The target is the bacterial L-methionine sulfoximine/L-methionine sulfone acetyltransferase.

Target sequence: MQQFTVRMATLEDLNILQSFEQEIIRAERPFDETLDKDPISYYDLRQLILSEEAAVMVAELNSKIVGSGYGLIRDAKPYLDHKKYTYLGFMYTDSAQRGKGVNKAIVDALMHWSKSKGIHEVRLTVYNDNAPAIRAYEKVGFKRHILEMRVHVD

Starting nanobody, numbered sequentially along the chain: QVQLVESGGGLVQAGGSLRLSCAASGSISGILSTGWYRQAPGKQRELVAVIFNNGSTNYADSVEGRSTISSDNAKNTVYLQLSSLKPEDTAVYYCNAVSAGPSSGGYLSDYWGQGTQVTVSS

Predicted structure:
Amino acid sequence: MQQFTVRMATLEDLNILQSFEQEIIRAERPFDETLDKDPISYYDLRQLILSEEAAVMVAELNSKIVGSGYGLIRDAKPYLDHKKYTYLGFMYTDSAQRGKGVNKAIVDALMHWSKSKGIHEVRLTVYNDNAPAIRAYEKVGFKRHILEMRVHVD
Amino acid sequence: QVQLVESGGGLVQAGGSLRLSCAASGSISGILSTGWYRQAPGKQRELVAVIFNNGSTNYADSVEGRSTISSDNAKNTVYLQLSSLKPEDTAVYYCNAVSAGPSSGGYLSDYWGQGTQVTVSS
Repeated sequence: MQQFTVRMATLEDLNILQSFEQEIIRAERPFDETLDKDPISYYDLRQLILSEEAAVMVAELNSKIVGSGYGLIRDAKPYLDHKKYTYLGFMYTDSAQRGKGVNKAIVDALMHWSKSKGIHEVRLTVYNDNAPAIRAYEKVGFKRHILEMRVHVD
Repeated sequence: QVQLVESGGGLVQAGGSLRLSCAASGSISGILSTGWYRQAPGKQRELVAVIFNNGSTNYADSVEGRSTISSDNAKNTVYLQLSSLKPEDTAVYYCNAVSAGPSSGGYLSDYWGQGTQVTVSS
């Protein structure tokens, strides 16, 4: 079985990464009915690829990009014992490659990058009703931290 | 099978400079990053500098402004230039390569050199 490679994204990857973003949005609509009508966009992927405060990783198999994820440096609240943390987002795996470790490999590469920045706190958010995603991240070592609650008031 | 060979260590007076080299040999595919770590007696190994496969670099605070990491892909060699050396820079310096390519199944694998001693005299 051909094994994938994980590498930093370049601007040559931009078009395929924009299509991954749209797939993430489509997959997330069942979990958040308040997403606006298409077209919408989550990220400035060009800026993230070029930023020194972010890393965009891709998984590549047979010269095709089959997975993505980013790490983004954020300021921690001043009362915490760390000044910064890395926030992970944009986590996508092509349907044909799911269950084959692509997500874990991308997370590991992003954690490597985060440690190289001296940042050891890593966080992400997952929709509460997305049990498969919650399980996947628990398997790579994440613990549940904070639950966001929402209500609509008329 | 990646083998990493460091060179360029030695004794230098405070305020001096050194260039460390890390030559990689063997089959290398999918290198995500190459970097330098150091370990002083009685201390934990710490990152000094790293260069990623897109050319981006990161430096530990303790050497930022006094170090430059660079690569020569034609020679499969990564360099660490250290300047304004201080006695507290005395350590064994290790080259590290992190692979995320086909030979590791896309997962991270670490490769380490044997280390080279840097001693900074006052």

All structures and binding outcomes here are model predictions, so experiments could show something different.

Problem: With phenylalanine in place of Asn53 in the binder's CDR2 loop, how does the variant bind compared with the starting design?

Solution: It is predicted to bind more weakly. Asn53 rests against the target's Arg7, while the phenylalanine lies against Met8 and Thr10, and the binder's framework residue Leu47 loses touch with target Ser116. A small polar side chain may be the better neighbour for that arginine. The starting sequence remains the working design.

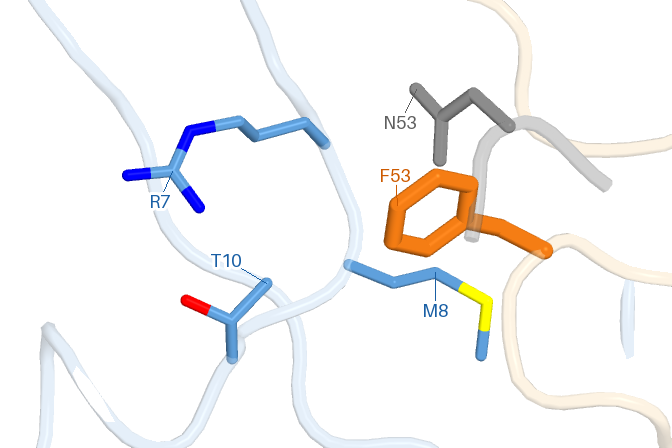
Phenylalanine in place of Asn53, with the old side chain gray, the new one orange, and target residues Arg7, Met8 and Thr10 blue. Dashes in these pictures mark polar contacts in a single prediction; the text follows the consensus of the predictions, so the two can differ.

Problem: Which way does binding move with lysine in place of Leu32 in CDR1?

Solution: Sharply downward, in the prediction. Leu32 nestles among the target's Arg7, Met57 and Ala109. The variant cannot be placed reliably on the target, but a likely difficulty is that lysine brings a charge to a largely nonpolar contact.

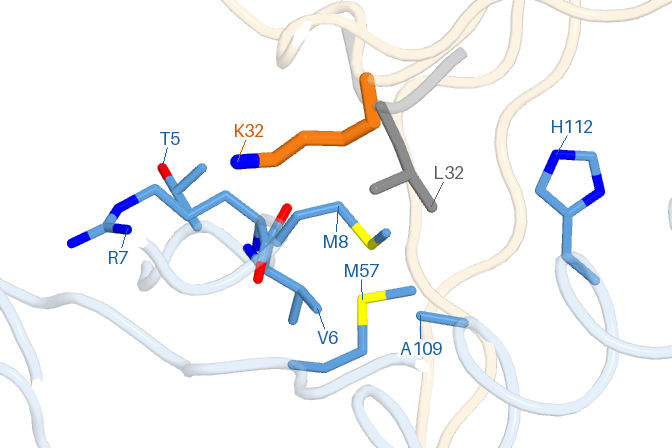
Lysine in place of Leu32, overlaid on the earlier pose near target Arg7, Met57 and Ala109.

Problem: How would tyrosine in place of Asn54 in CDR2, together with phenylalanine in place of Leu108 in CDR3, change the interaction?

Solution: The pair is expected to weaken it greatly. In the working design, Asn54 touches target Met8, and Leu108 lies against Asp108 and Ala109 on a target helix. No dependable arrangement emerges for the variant. Either ring may be too bulky, but their effects cannot be separated.

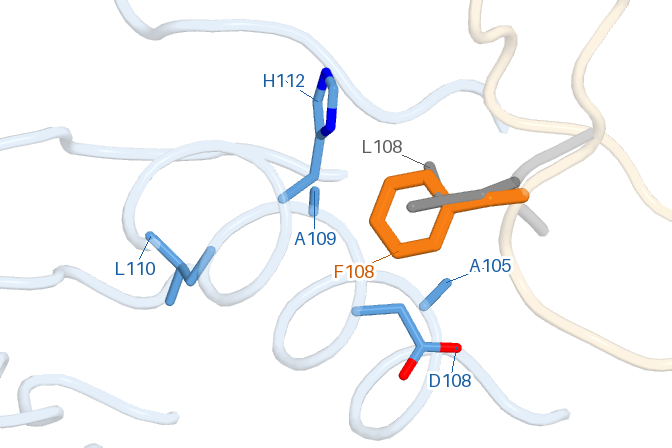
Phenylalanine in place of Leu108, overlaid on the earlier pose near target Asp108, Ala109 and His112.

Problem: How does a variant with lysine in place of Ser33 in CDR1 and leucine in place of Phe52 in CDR2 compare with the working design?

Solution: Its predicted binding is far weaker. Ser33 forms a hydrogen bond with target His112, and Phe52 spreads across the target's Met8, His112, Trp113 and Ser116. The variant's position is uncertain, though a long lysine could disrupt the hydrogen bond and leucine could cover less surface than the ring.

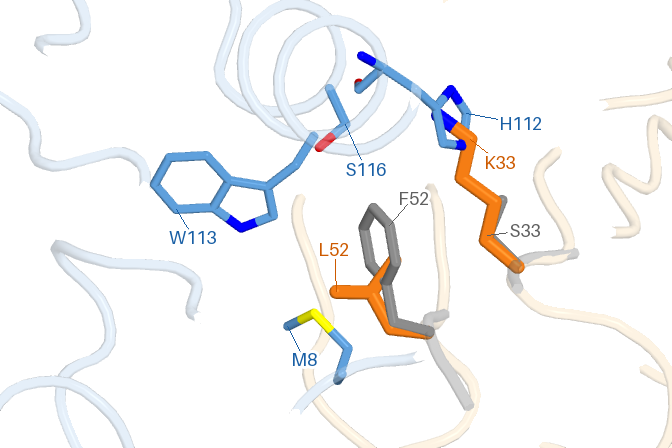
Lysine in place of Ser33 and leucine in place of Phe52, overlaid on the earlier pose near target Met8, His112, Trp113 and Ser116.

Problem: Which way does binding move with tryptophan in place of Asn58 in CDR2 and threonine in place of Pro102 in CDR3?

Solution: Computed binding moves downward. Asn58 hydrogen-bonds to target Ser116 and Lys117, whereas tryptophan only leans on them. Pro102 grazes the start of the target chain, and threonine there gains a backbone hydrogen bond with target Phe4. The two lost bonds may outweigh the new one.

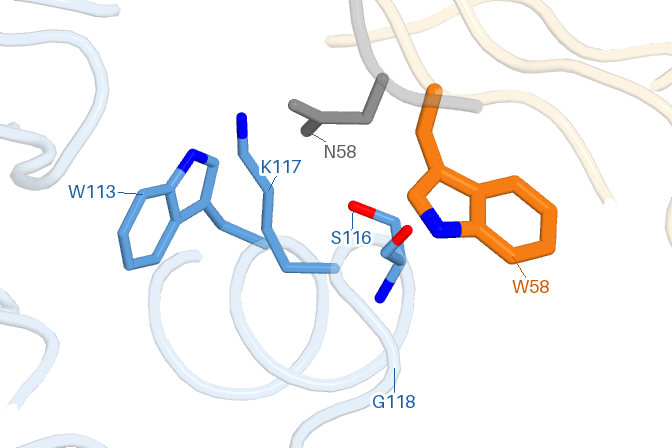
Tryptophan in place of Asn58, beside target Trp113, Ser116 and Lys117.

Problem: How would leucine in place of Asn58, on its own, change the interaction?

Solution: It is predicted to weaken it. Leucine is close to asparagine in size and still touches target Ser116 and Lys117, but its side chain cannot hydrogen-bond to them. Together with the tryptophan variant, this suggests that the polar amide is what matters here.

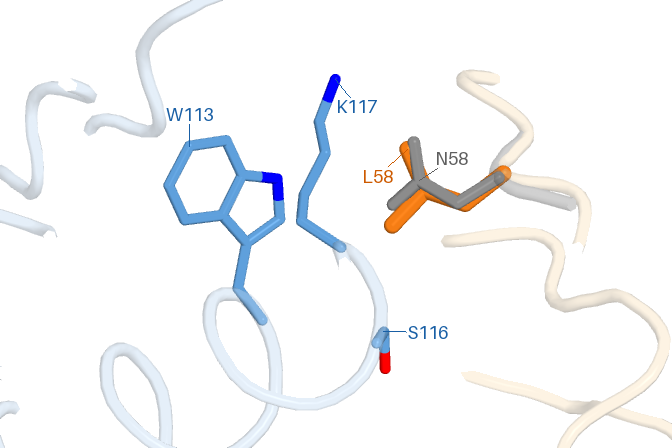
Leucine in place of Asn58, beside target Trp113, Ser116 and Lys117.

Problem: With tryptophan in place of Asn53 and arginine in place of Leu108, how does the variant compare with the working design?

Solution: It is modelled as binding far more weakly. Asn53 meets target Arg7, and Leu108 meets target Asp108 and Ala109. Arginine might seem a natural partner for that aspartate, but there is no trustworthy structure to show such a pairing. Both edits add bulk, and either could be responsible.

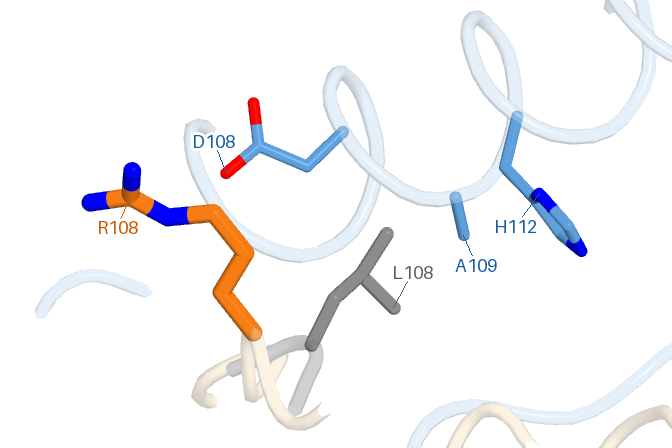
Arginine in place of Leu108, overlaid on the earlier pose near target Asp108, Ala109 and His112.

Problem: Which way does binding move with phenylalanine in place of Asn54 and tyrosine in place of Leu108?

Solution: Predicted binding falls steeply. As with the earlier aromatic pair at these positions, the variant finds no convincing fit. There may be too little room for a ring beside target Met8, against the helix at target Asp108 and Ala109, or in both places.

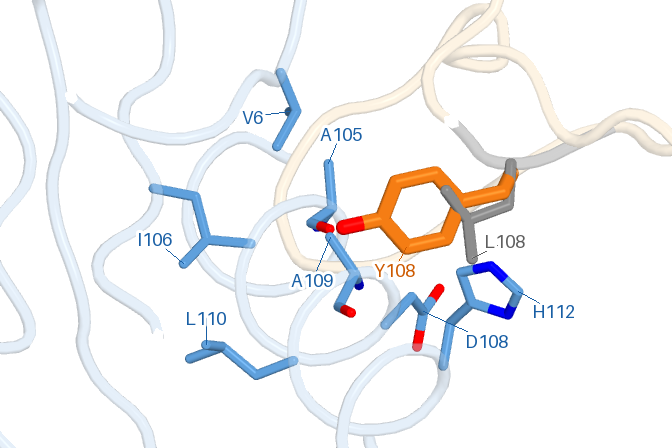
Tyrosine in place of Leu108, overlaid on the earlier pose near target Ala105, Asp108, Ala109 and His112.

Problem: How would aspartate in place of Pro102 change the interaction?

Solution: It is expected to strengthen it. Proline only brushes the target from Gln2 to Thr5, while aspartate makes a backbone-to-backbone hydrogen bond with target Phe4, although the binder's Leu108 slips off target Ala109. Removing proline frees a backbone NH and loosens the loop, which may allow this pairing. Threonine makes the same bond, but any benefit there may be masked by the loss of Asn58. The Asp102 variant becomes the working design.

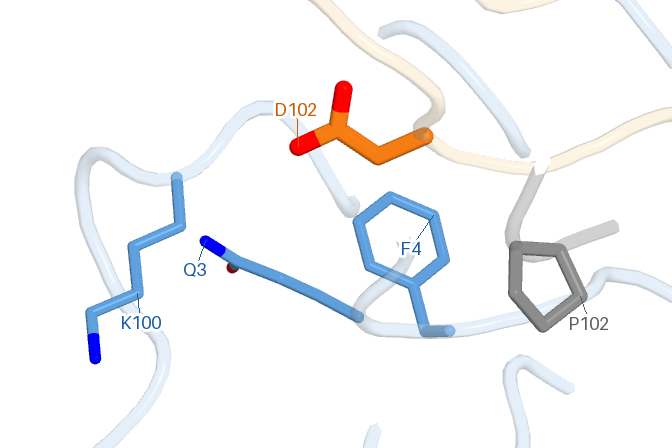
Aspartate in place of Pro102, with the old binder overlaid on the new pose near target Gln3, Phe4 and Lys100.

Problem: How does a variant with aspartate in place of Leu32 compare with this new working design?

Solution: Its computed binding is far weaker. The edit removes the leucine lying against target Arg7, Met57 and Ala109, and leaves the binder's placement unresolved. Both charges fare badly here, despite the nearby arginine, which points to a need for nonpolar packing.

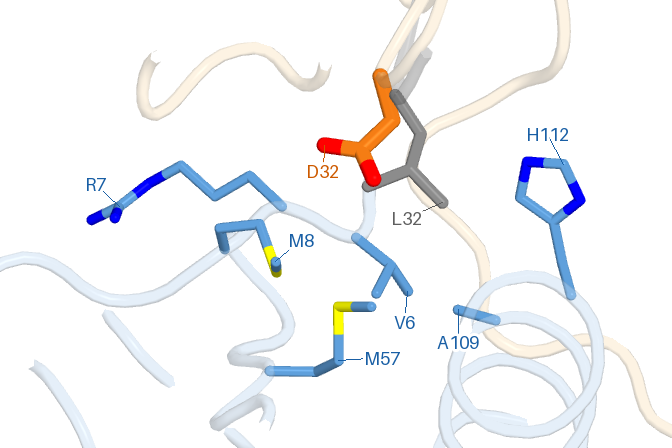
Aspartate in place of Leu32, overlaid on the earlier pose near target Arg7, Met57 and Ala109.

Problem: Which way does binding move with tyrosine in place of Phe52 and glutamate in place of Asp102?

Solution: Far downward, according to the prediction. Tyrosine keeps the ring's contacts with target Met8, His112 and Trp113, and adds hydrogen bonds to His112 and Ser116. Glutamate, however, gives up the backbone bond to target Phe4 and rests on Gln3, while the binder's Val98 parts from target His112. The lost contacts, or the cost of burying a hydroxyl, may exceed what the new bonds provide.

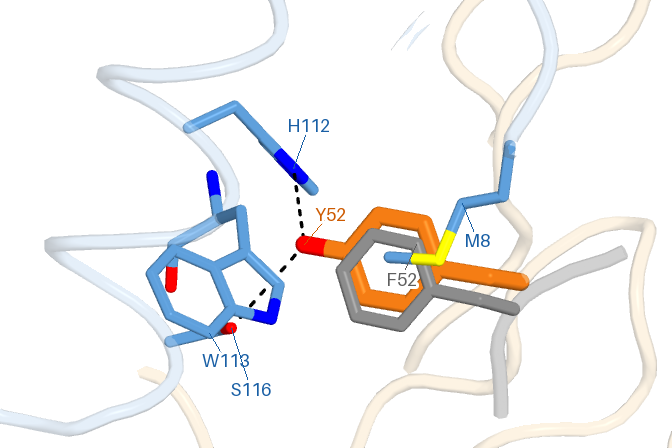
Tyrosine in place of Phe52, beside target Met8, His112, Trp113 and Ser116.

Problem: How would valine in place of Ala100 and proline in place of Asp102, both in CDR3, change the interaction?

Solution: They are predicted to strengthen it. Valine keeps alanine's backbone hydrogen bond and packing with Val6 on a target strand, and also reaches Ala105 and Ala109 on the target helix. Proline trades the backbone bond to target Phe4 for packing against Gln3 and Phe4. Elsewhere, the binder's Asn53 gains contact with target Met8, and its Tyr107 with target Phe4.

This variant becomes the working design. Since Pro102 is the original residue, Val100 is now the only difference from the start and accounts for the gain over it, probably by filling nonpolar space between strand and helix.

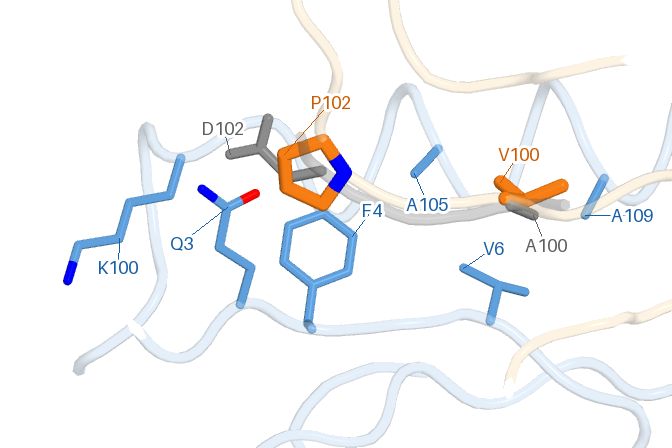
Valine in place of Ala100 and proline in place of Asp102, beside target Gln3, Phe4, Val6, Ala105 and Ala109.

Problem: With arginine in place of Val50 in CDR2 and methionine in place of Tyr107 in CDR3, how does the variant compare with the working design?

Solution: It is modelled as binding much more weakly. Val50 scarcely reaches target Ser116, while arginine presses against target His112. Methionine retains the tyrosine's contacts with target Gly101, Lys104 and Ala105 but misses Phe4. The binder's Leu47 and Leu108 also lose target Ser116 and Asp108, respectively. Crowding by arginine, loss of the ring, or both could explain the drop.

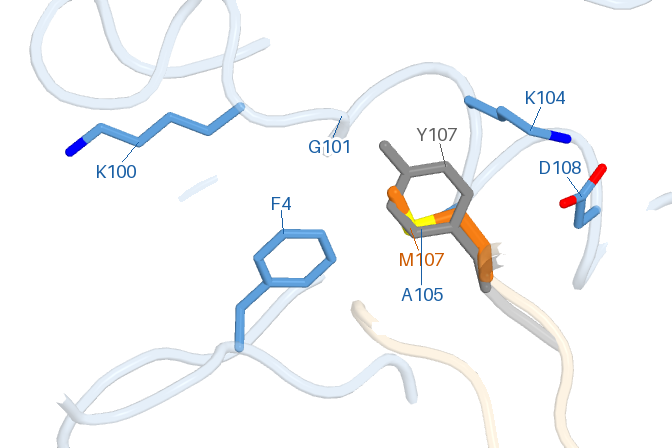
Methionine in place of Tyr107, near target Phe4, Gly101, Lys104 and Ala105.

Problem: Which way does binding move with asparagine in place of Ser33?

Solution: Predicted binding goes down. The hydrogen bond to target His112 survives, but the binder's Leu32 loses target Ala109, and its Phe52 loses target His112 and Ser116. The larger side chain seems to keep its own bond at the expense of its neighbours' packing.

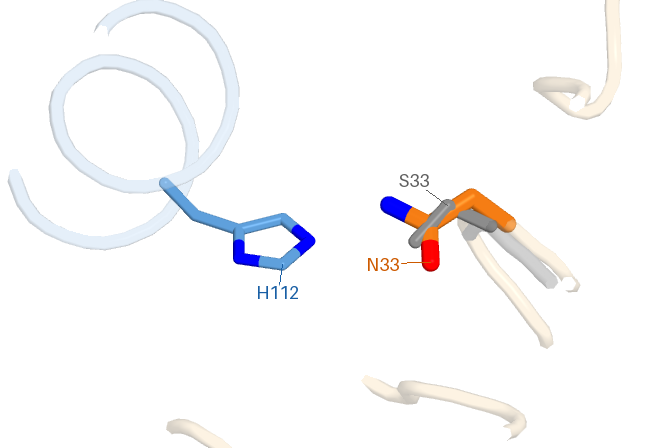
Asparagine in place of Ser33, beside target His112.

Problem: How would leucine in place of Val50 change the interaction?

Solution: It is expected to leave it about the same. Leucine settles against target Ser116, which valine only skims, but the binder's Phe52 loses contact with that same serine. One contact appears to replace another, and the edit is not carried forward.

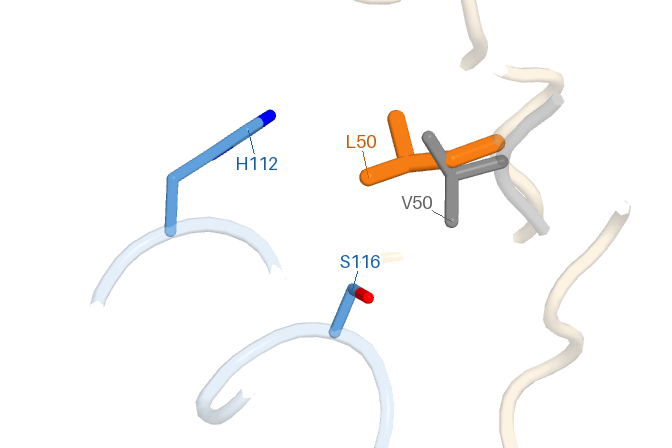
Leucine in place of Val50, near target His112 and Ser116.

The best design overall carries just one edit, valine in place of Ala100, and is predicted to bind far better than the start, with a confidently modelled interface.

Final sequence: QVQLVESGGGLVQAGGSLRLSCAASGSISGILSTGWYRQAPGKQRELVAVIFNNGSTNYADSVEGRSTISSDNAKNTVYLQLSSLKPEDTAVYYCNAVSVGPSSGGYLSDYWGQGTQVTVSS

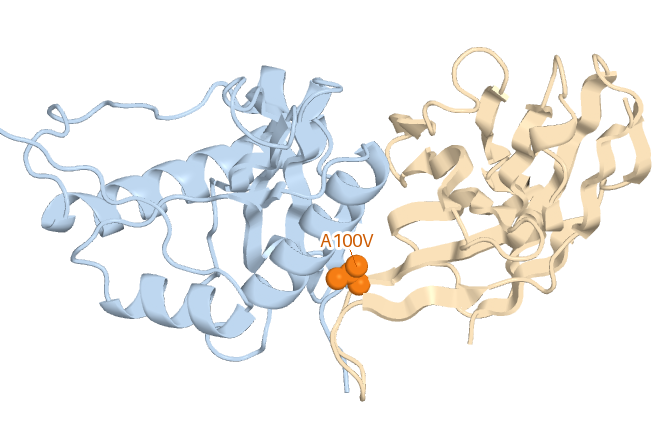
The whole final complex, with the target pale blue, the binder pale orange, and valine in place of Ala100 shown as orange spheres.

The predictions favor a binder that fits closely against the target's strand from Val6 to Met8 and its helix from Lys104 to Lys117. Nonpolar side chains carry much of this interface. The binder's Val100 bridges strand and helix while holding a backbone bond to target Val6, Leu32 covers target Met57 and Ala109, and Phe52 lays its ring against target Met8, His112 and Trp113. The binder's Tyr107 and Leu108 extend the packing, though they, like Phe52, are edited only in pairs.

The favored polar side chains are compact: Ser33 for target His112, Asn53 beside target Arg7 and Met8, and Asn58 for target Ser116 and Lys117. There is some freedom at binder position 50, which takes valine or leucine, and at 102, where proline serves well and aspartate helps alongside Ala100.

The predictions argue against a charge at binder position 32, a larger side chain at 33, a ring at 53 and a nonpolar replacement at 58. Bulky residues at 54 and 108 also look risky, although that evidence comes only from combined edits.